Researcher: The binder covers a patch of strands and flanking helices on a urea ABC transporter protein from Klebsiella pneumoniae. It is a nanobody, and both chains are numbered sequentially.

Target: MQTIDIGILLSTEGTYSHLANSTLLGARHALEEINADPAYPFQLRARHINPAGELAAYSEAVSTFIAHGIRHIFGTITSASRKEIIPDLEQHNLLLWYGCPYEGFESCEQVVYLGGCPNQTLLPLLRLALDMFGIAPG

Starting binder: EVKLVESGGGLVQPGGSLRLSCAASGSIASIDSVGWYRQTPGKQRDLVADIYIDGDTKYGDSVKGRFTISRDNTKNTVYLQMNSLKPEDTAVYYCYGWKFLSGEYWGQGTQVTVSS

Predicted structure:
Amino acid sequence: MQTIDIGILLSTEGTYSHLANSTLLGARHALEEINADPAYPFQLRARHINPAGELAAYSEAVSTFIAHGIRHIFGTITSASRKEIIPDLEQHNLLLWYGCPYEGFESCEQVVYLGGCPNQTLLPLLRLALDMFGIAPG
Amino acid sequence: EVKLVESGGGLVQPGGSLRLSCAASGSIASIDSVGWYRQTPGKQRDLVADIYIDGDTKYGDSVKGRFTISRDNTKNTVYLQMNSLKPEDTAVYYCYGWKFLSGEYWGQGTQVTVSS
């Protein structure tokens, strides 16, 4: 059974803490549903880091994800936090799955812009990521 | 709530060995991973080793091949065997636990000093 490690990078303190906490609960349900499905030949394992609204802590969190073998990160919320980590994403060939709206004023190959705020339905986002990279149910 | 307490730190000569222990007050089997970070003054904490509930392990690049992490669920304890110690391994070593949604658990730290 292969384990796929993913990161969740959301500040559970500050202005968007309610959205972040709701998104984390949705992520737990999505992971449980995927991991219970015998059609998948793998298990997902998520690590959440709370930068507490501190921009420098976002960069530190990305370093921690790299140390744990994580190459797919789900988050962030604010444009500032997204832009803070783009250099790290590019340098280390990581993907950020960004589910919150943005106004189209950036383009980065390492950011998947999903156009919505799927705080209640992380499962479709995870399934989309798995489908895009050809990880098929077994 | 899980509380983590480190032991086994101390002074050792280069090339020597130490074994750190991290004892949990709650069930360690309820935590998704337990491991070790280390910190030198003025620097960020670096991952040393981590062991997941399924037995999978991760190591920092600078300690691979020299350090081994293991877990004994019956004793609620995680061990870090440190061999071939170098002066650059000198740091405060923190036991670190992580559980999805609950967050992080940190021990108080134990000093390891590698010096001739």

What lies in that patch?

Modeller: The target's strands present R45, R47 and H48, with A67 and H68 on one helix and L24 and R28 on another. All structures and binding outcomes here are computed predictions, not measurements.

Researcher: With the starting binder as the running best, does the D50->N, L101->Y mutant bind more tightly?

Modeller: No, predicted binding is much weaker. In the running best, D50 in CDR2 forms a salt bridge with target R47, and L101 in CDR3 rests against target L24, L25 and R28. Asparagine removes the charge and tyrosine adds bulk, but the mutant has no reliable placement to show which matters.

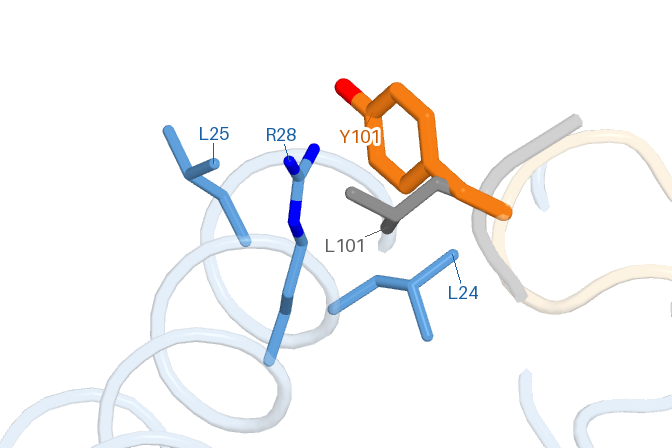
L101->Y beside target L24, L25 and R28, with the old side chain gray, the new one orange and target residues blue. Only one of the repeated predictions is pictured each time, with dashes for its possible hydrogen bonds; the text follows the consensus of the predictions, so the two can differ.

Researcher: Do Y52->E and K58->R in CDR2 reduce affinity?

Modeller: Yes, predicted affinity falls sharply. Y52 lies against target R45 and hydrogen-bonds to R47, while K58 pairs with target D5 close to R45. Glutamate might seem suited to arginines, but it gives up the aromatic surface. The mutant's position is uncertain, and either mutation could be responsible.

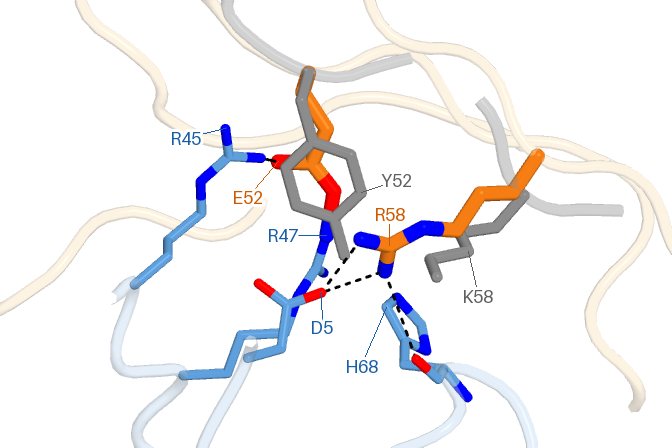
Y52->E and K58->R with target D5, R45, R47 and H68.

Researcher: What does D56->V do?

Modeller: Decline, and a large one in the prediction. D56 in CDR2 forms a salt bridge with target R45, which valine cannot make, and no dependable complex emerges. Since this is the only mutation, that charge pair probably matters.

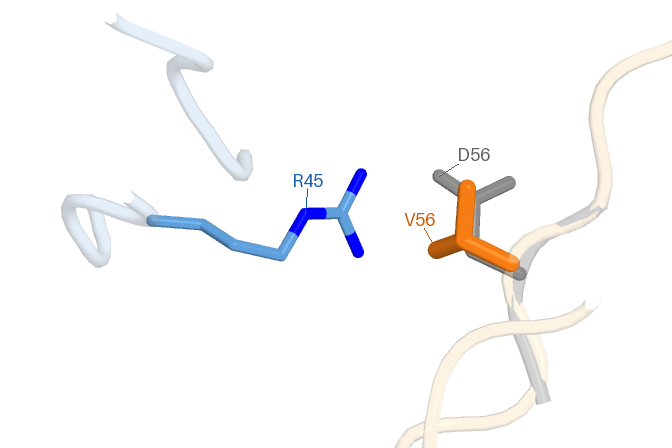
D56->V laid onto the earlier design's pose, with target R45.

Researcher: Does the S33->D, I53->R mutant bind more tightly than the running best?

Modeller: Yes, it is predicted to, and it becomes the running best. In CDR1, the hydrogen bond from S33 to target R47 becomes a salt bridge from D33, although Y52 loses its hydrogen bond to that arginine. Position 53 in CDR2 has no lasting target contact either way. The new charge pair is a plausible explanation, but it is not tested alone.

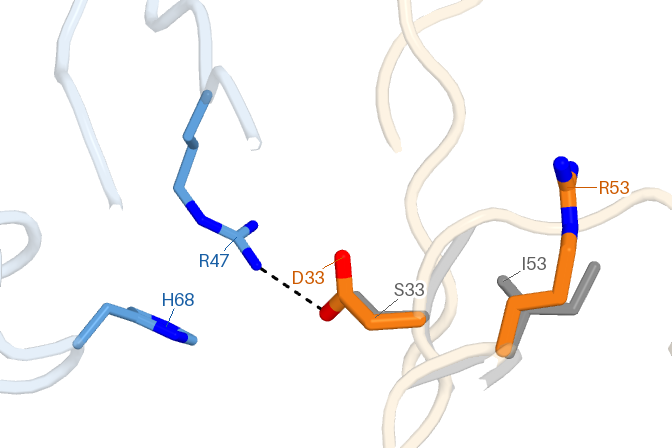
S33->D and I53->R with target R47 and H68.

Researcher: Does W98->I lower affinity?

Modeller: Yes, modelled affinity drops steeply. W98 in CDR3 covers target A46, R47 and H48 and hydrogen-bonds to the H48 backbone. Isoleucine has neither a flat ring nor a side-chain donor, and the mutant finds no convincing fit. Hydrophobicity alone seems insufficient here.

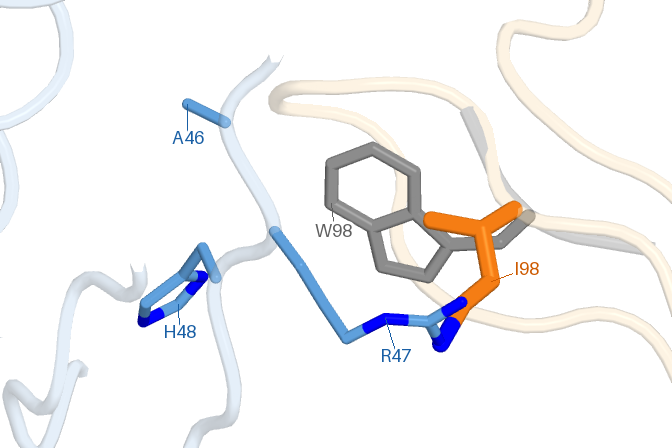
W98->I with target A46, R47 and H48.

Researcher: What is the verdict on D54->F, D56->S and L101->Y?

Modeller: Decline, predicted to be severe. In the running best, CDR2's D54 and D56 both form salt bridges with target R45, and L101 touches target R28. The mutant cannot be placed reliably. Removing both acids is a likely cause, though the tyrosine may contribute.

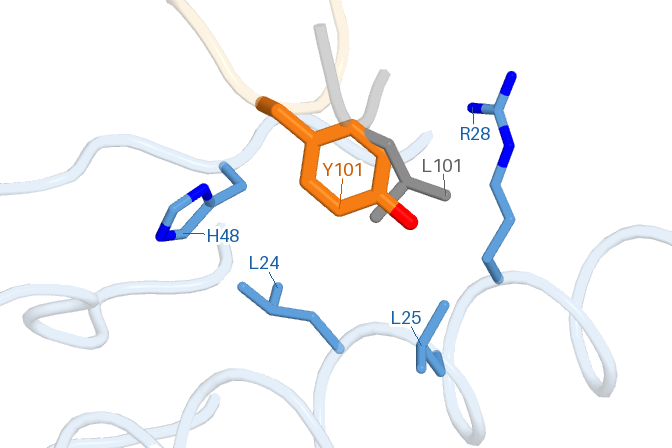
L101->Y with target L24, L25, R28 and H48.

Researcher: Do D54->G and W98->E tighten binding?

Modeller: No, computed binding is far weaker. Glycine cannot keep the D54 bridge to target R45, and glutamate replaces the ring lying over target A46, R47 and H48. With no trustworthy pose, nothing shows the new acid reaching an arginine.

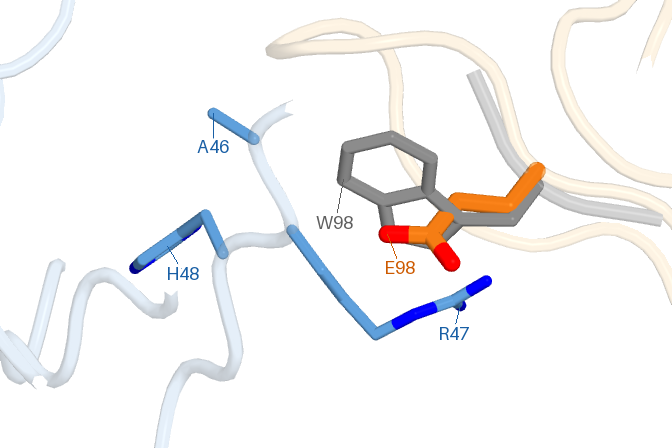
W98->E laid onto the earlier design's pose, with target A46, R47 and H48.

Researcher: Do D56->E and F100->L cost any affinity?

Modeller: Yes, a great deal is predicted to go. D56 pairs with target R45, and F100 in CDR3 nestles against target I8, R28 and A46. The mutations preserve charge and hydrophobicity, yet the binder's placement becomes uncertain. The acid's length, the ring's shape or both may matter.

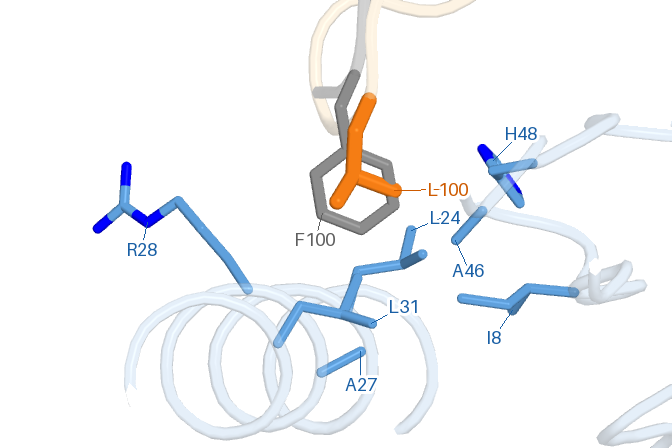
F100->L among target I8, L24, A27, R28, L31, A46 and H48.

Researcher: How would you sum up D50->G with Y96->K?

Modeller: A large predicted decline. D50 bridges to target R47 and hydrogen-bonds to H68, while Y96 in CDR3 hydrogen-bonds to R47. The mutant has no dependable pose. Lysine could be repelled by the arginine, and glycine could loosen the binder's strand, but their effects cannot be separated.

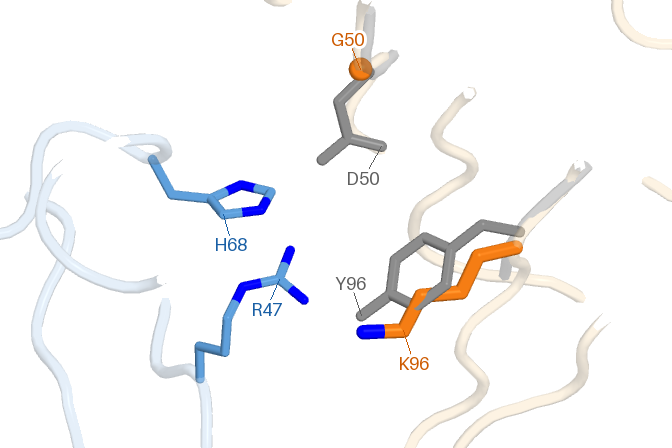
D50->G and Y96->K laid onto the earlier design's pose, with target R47 and H68.

Researcher: Is binding tighter with S30->I, V34->M and W98->Y?

Modeller: Yes, modelled binding is tighter, making this the running best. Like the tryptophan, Y98 lies against target R47 and hydrogen-bonds to the H48 backbone, so a ring with a donor seems to suit the site. It covers less of the strand, and Y52 loses a hydrogen bond to target H68. CDR1 positions 30 and 34 have no steady hold on the target before or after, so the contacts leave the gain unexplained.

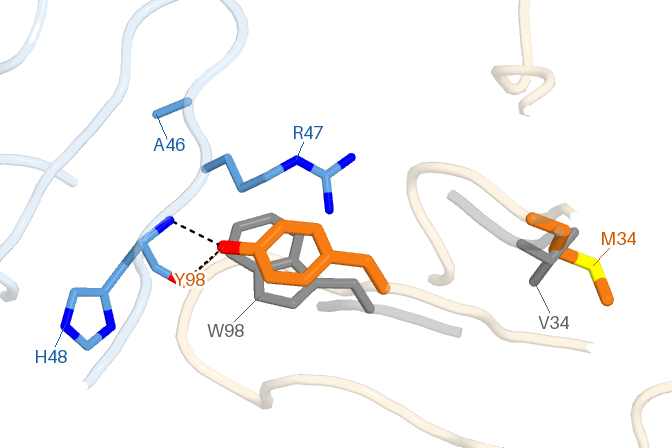
W98->Y and V34->M with target A46, R47 and H48.

Researcher: Do I31->F and E104->D reduce affinity?

Modeller: No, predicted affinity rises, and both join the running best. Position 31 in CDR1 makes no persistent target contact with either residue. In CDR3, D104 grazes target R47, where E104 has no steady contact, while D50 loses its bridge to that arginine. These small shifts do not clearly account for the gain.

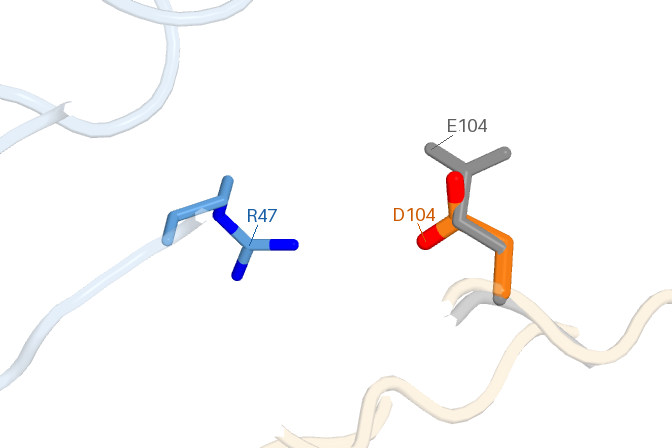
E104->D with target R47.

Researcher: What comes of Y96->K, Y98->F and L101->M?

Modeller: Decline, computed to be large. Y96 touches target H68, whereas K96 puts a positive charge near target R47. F98 stays against R47 but, lacking the hydroxyl, loses the bond to the H48 backbone. M101 keeps the leucine's contacts with target L24 and R28 and adds L25. D50 regains its bridge, but framework Y37 loses its hydrogen bond to target H68, and F100 slips off H48. Repulsion and lost hydrogen bonds plausibly outweigh the additions.

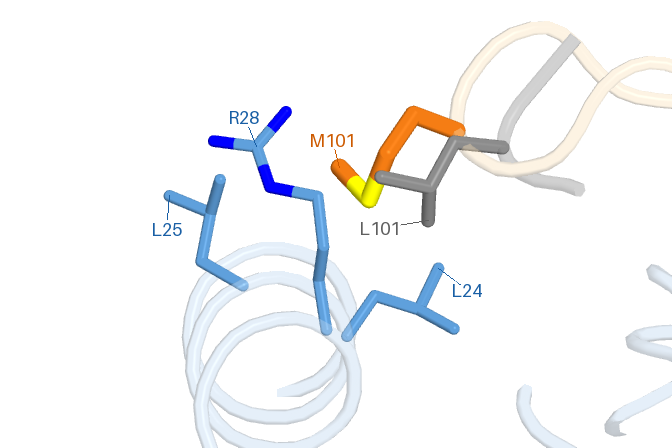
L101->M with target L24, L25 and R28.

Researcher: Does the D50->A mutant bind more tightly than the running best?

Modeller: Yes, it is expected to, and it takes over as the running best. By now D50 hydrogen-bonds to target H68 without bridging to R47, and A50 only brushes H68. Meanwhile Y52 gains a hydrogen bond to H68, D54 gains one to target T3, and K58 meets target G69. The smaller side chain may let CDR2 settle closer. The earlier asparagine and glycine came with other mutations in other backgrounds, so they never establish a need for the acid.

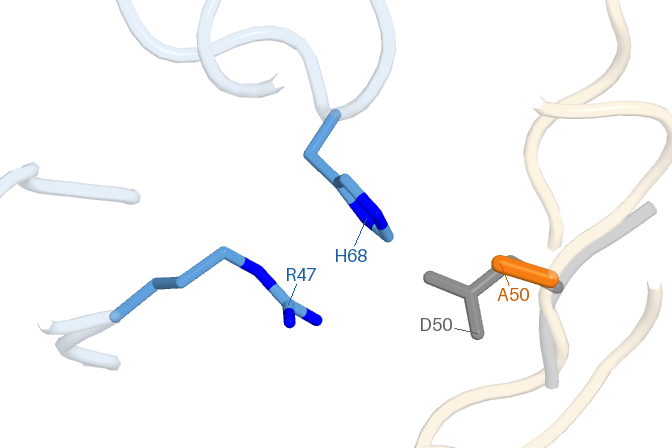
D50->A with target R47 and H68.

Researcher: Does affinity suffer with D33->T, Y52->I and D54->E?

Modeller: Yes, predicted affinity falls a long way, and the binder adopts a different pose. T33 trades the bridge to target R47 for glancing contact with target N35 and Q43. I52 sits against target N35 and A36 instead of R45 and H68. E54 holds neither T3 nor R45. Together, the old residues probably help fix the binder over the arginines.

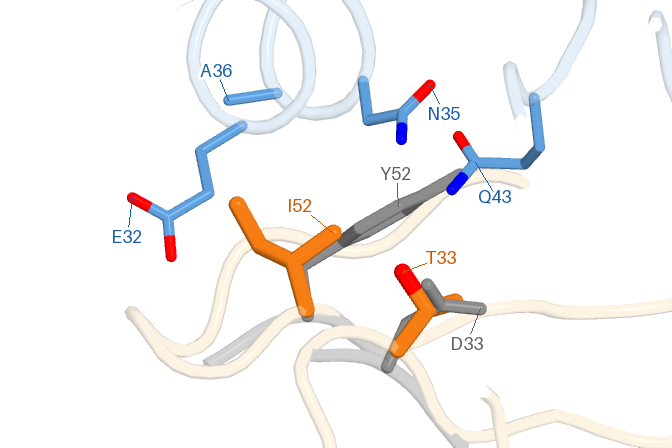
Y52->I and D33->T with target E32, N35, A36 and Q43, the old binder laid onto the new pose.

Researcher: Give me a word for Y52->L, D54->S and D56->E.

Modeller: Decline, a steep one by prediction. L52 still touches target R45 but cannot hydrogen-bond to H68. S54 loses target T3 and R45, and E56 loses R45 despite keeping its charge. The binder's D32 and D33 pick up R45, and K58 shifts to the H68 backbone, apparently without compensating. The position of an acid seems to matter as well as its charge.

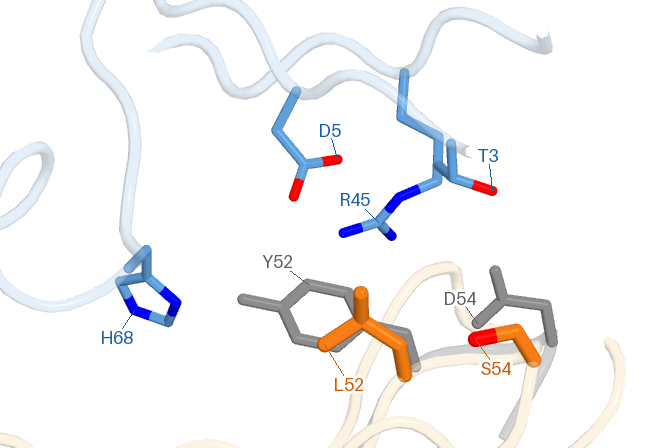
Y52->L and D54->S with target T3, D5, R45 and H68.

Researcher: Do Y98->L and L101->E give tighter binding?

Modeller: No, modelled binding is much weaker. E101 forms a salt bridge with target R28 but gives up the leucine's contact with L24. L98 stays against target R47 without the bond to the H48 backbone. D33 also loses its bridge to R47, and D54 lets go of T3 and R45. The new charge pair seems a poor trade for these losses.

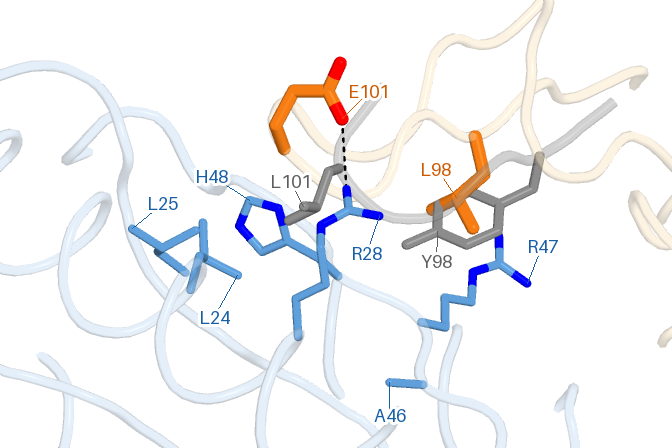
L101->E and Y98->L with target L24, L25, R28, A46, R47 and H48.

Researcher: Which design is best overall?

Modeller: The one carrying S30->I, I31->F, S33->D, V34->M, D50->A, I53->R, W98->Y and E104->D. It is predicted to bind far better than the start, with a confidently modelled interface.

Final binder: EVKLVESGGGLVQPGGSLRLSCAASGSIAIFDDMGWYRQTPGKQRDLVAAIYRDGDTKYGDSVKGRFTISRDNTKNTVYLQMNSLKPEDTAVYYCYGYKFLSGDYWGQGTQVTVSS

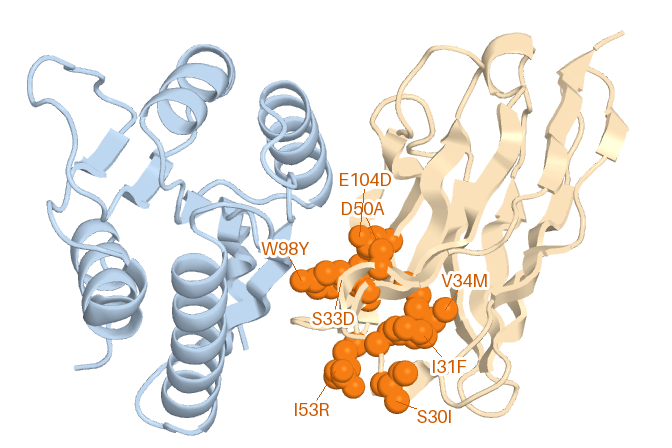
The final complex, with the target pale blue, the binder pale orange and side chains that differ from the start as orange spheres.

Researcher: What does this target want from a binder?

Modeller: The predictions favor aspartates placed around its arginines: binder D54 and D56 at target R45, and D33 and D104 at target R47. They favor an aromatic side chain at binder position 98 that can hydrogen-bond to the target's H48 backbone. Around target H68, they favor hydrogen bonds from Y37 and Y52, nonpolar contact from framework L47, and a small alanine at 50. Binder F100 and L101 supply hydrophobic cover around target I8, L24, R28 and L31.

The clearest things to avoid are valine at binder position 56 and isoleucine at 98, each predicted to be very costly alone. Lysine at 96, glutamate at 54 or 56, and replacements for Y52, F100 or L101 also appear only in mutants with much weaker predicted binding, though always alongside other mutations, so those warnings are less certain.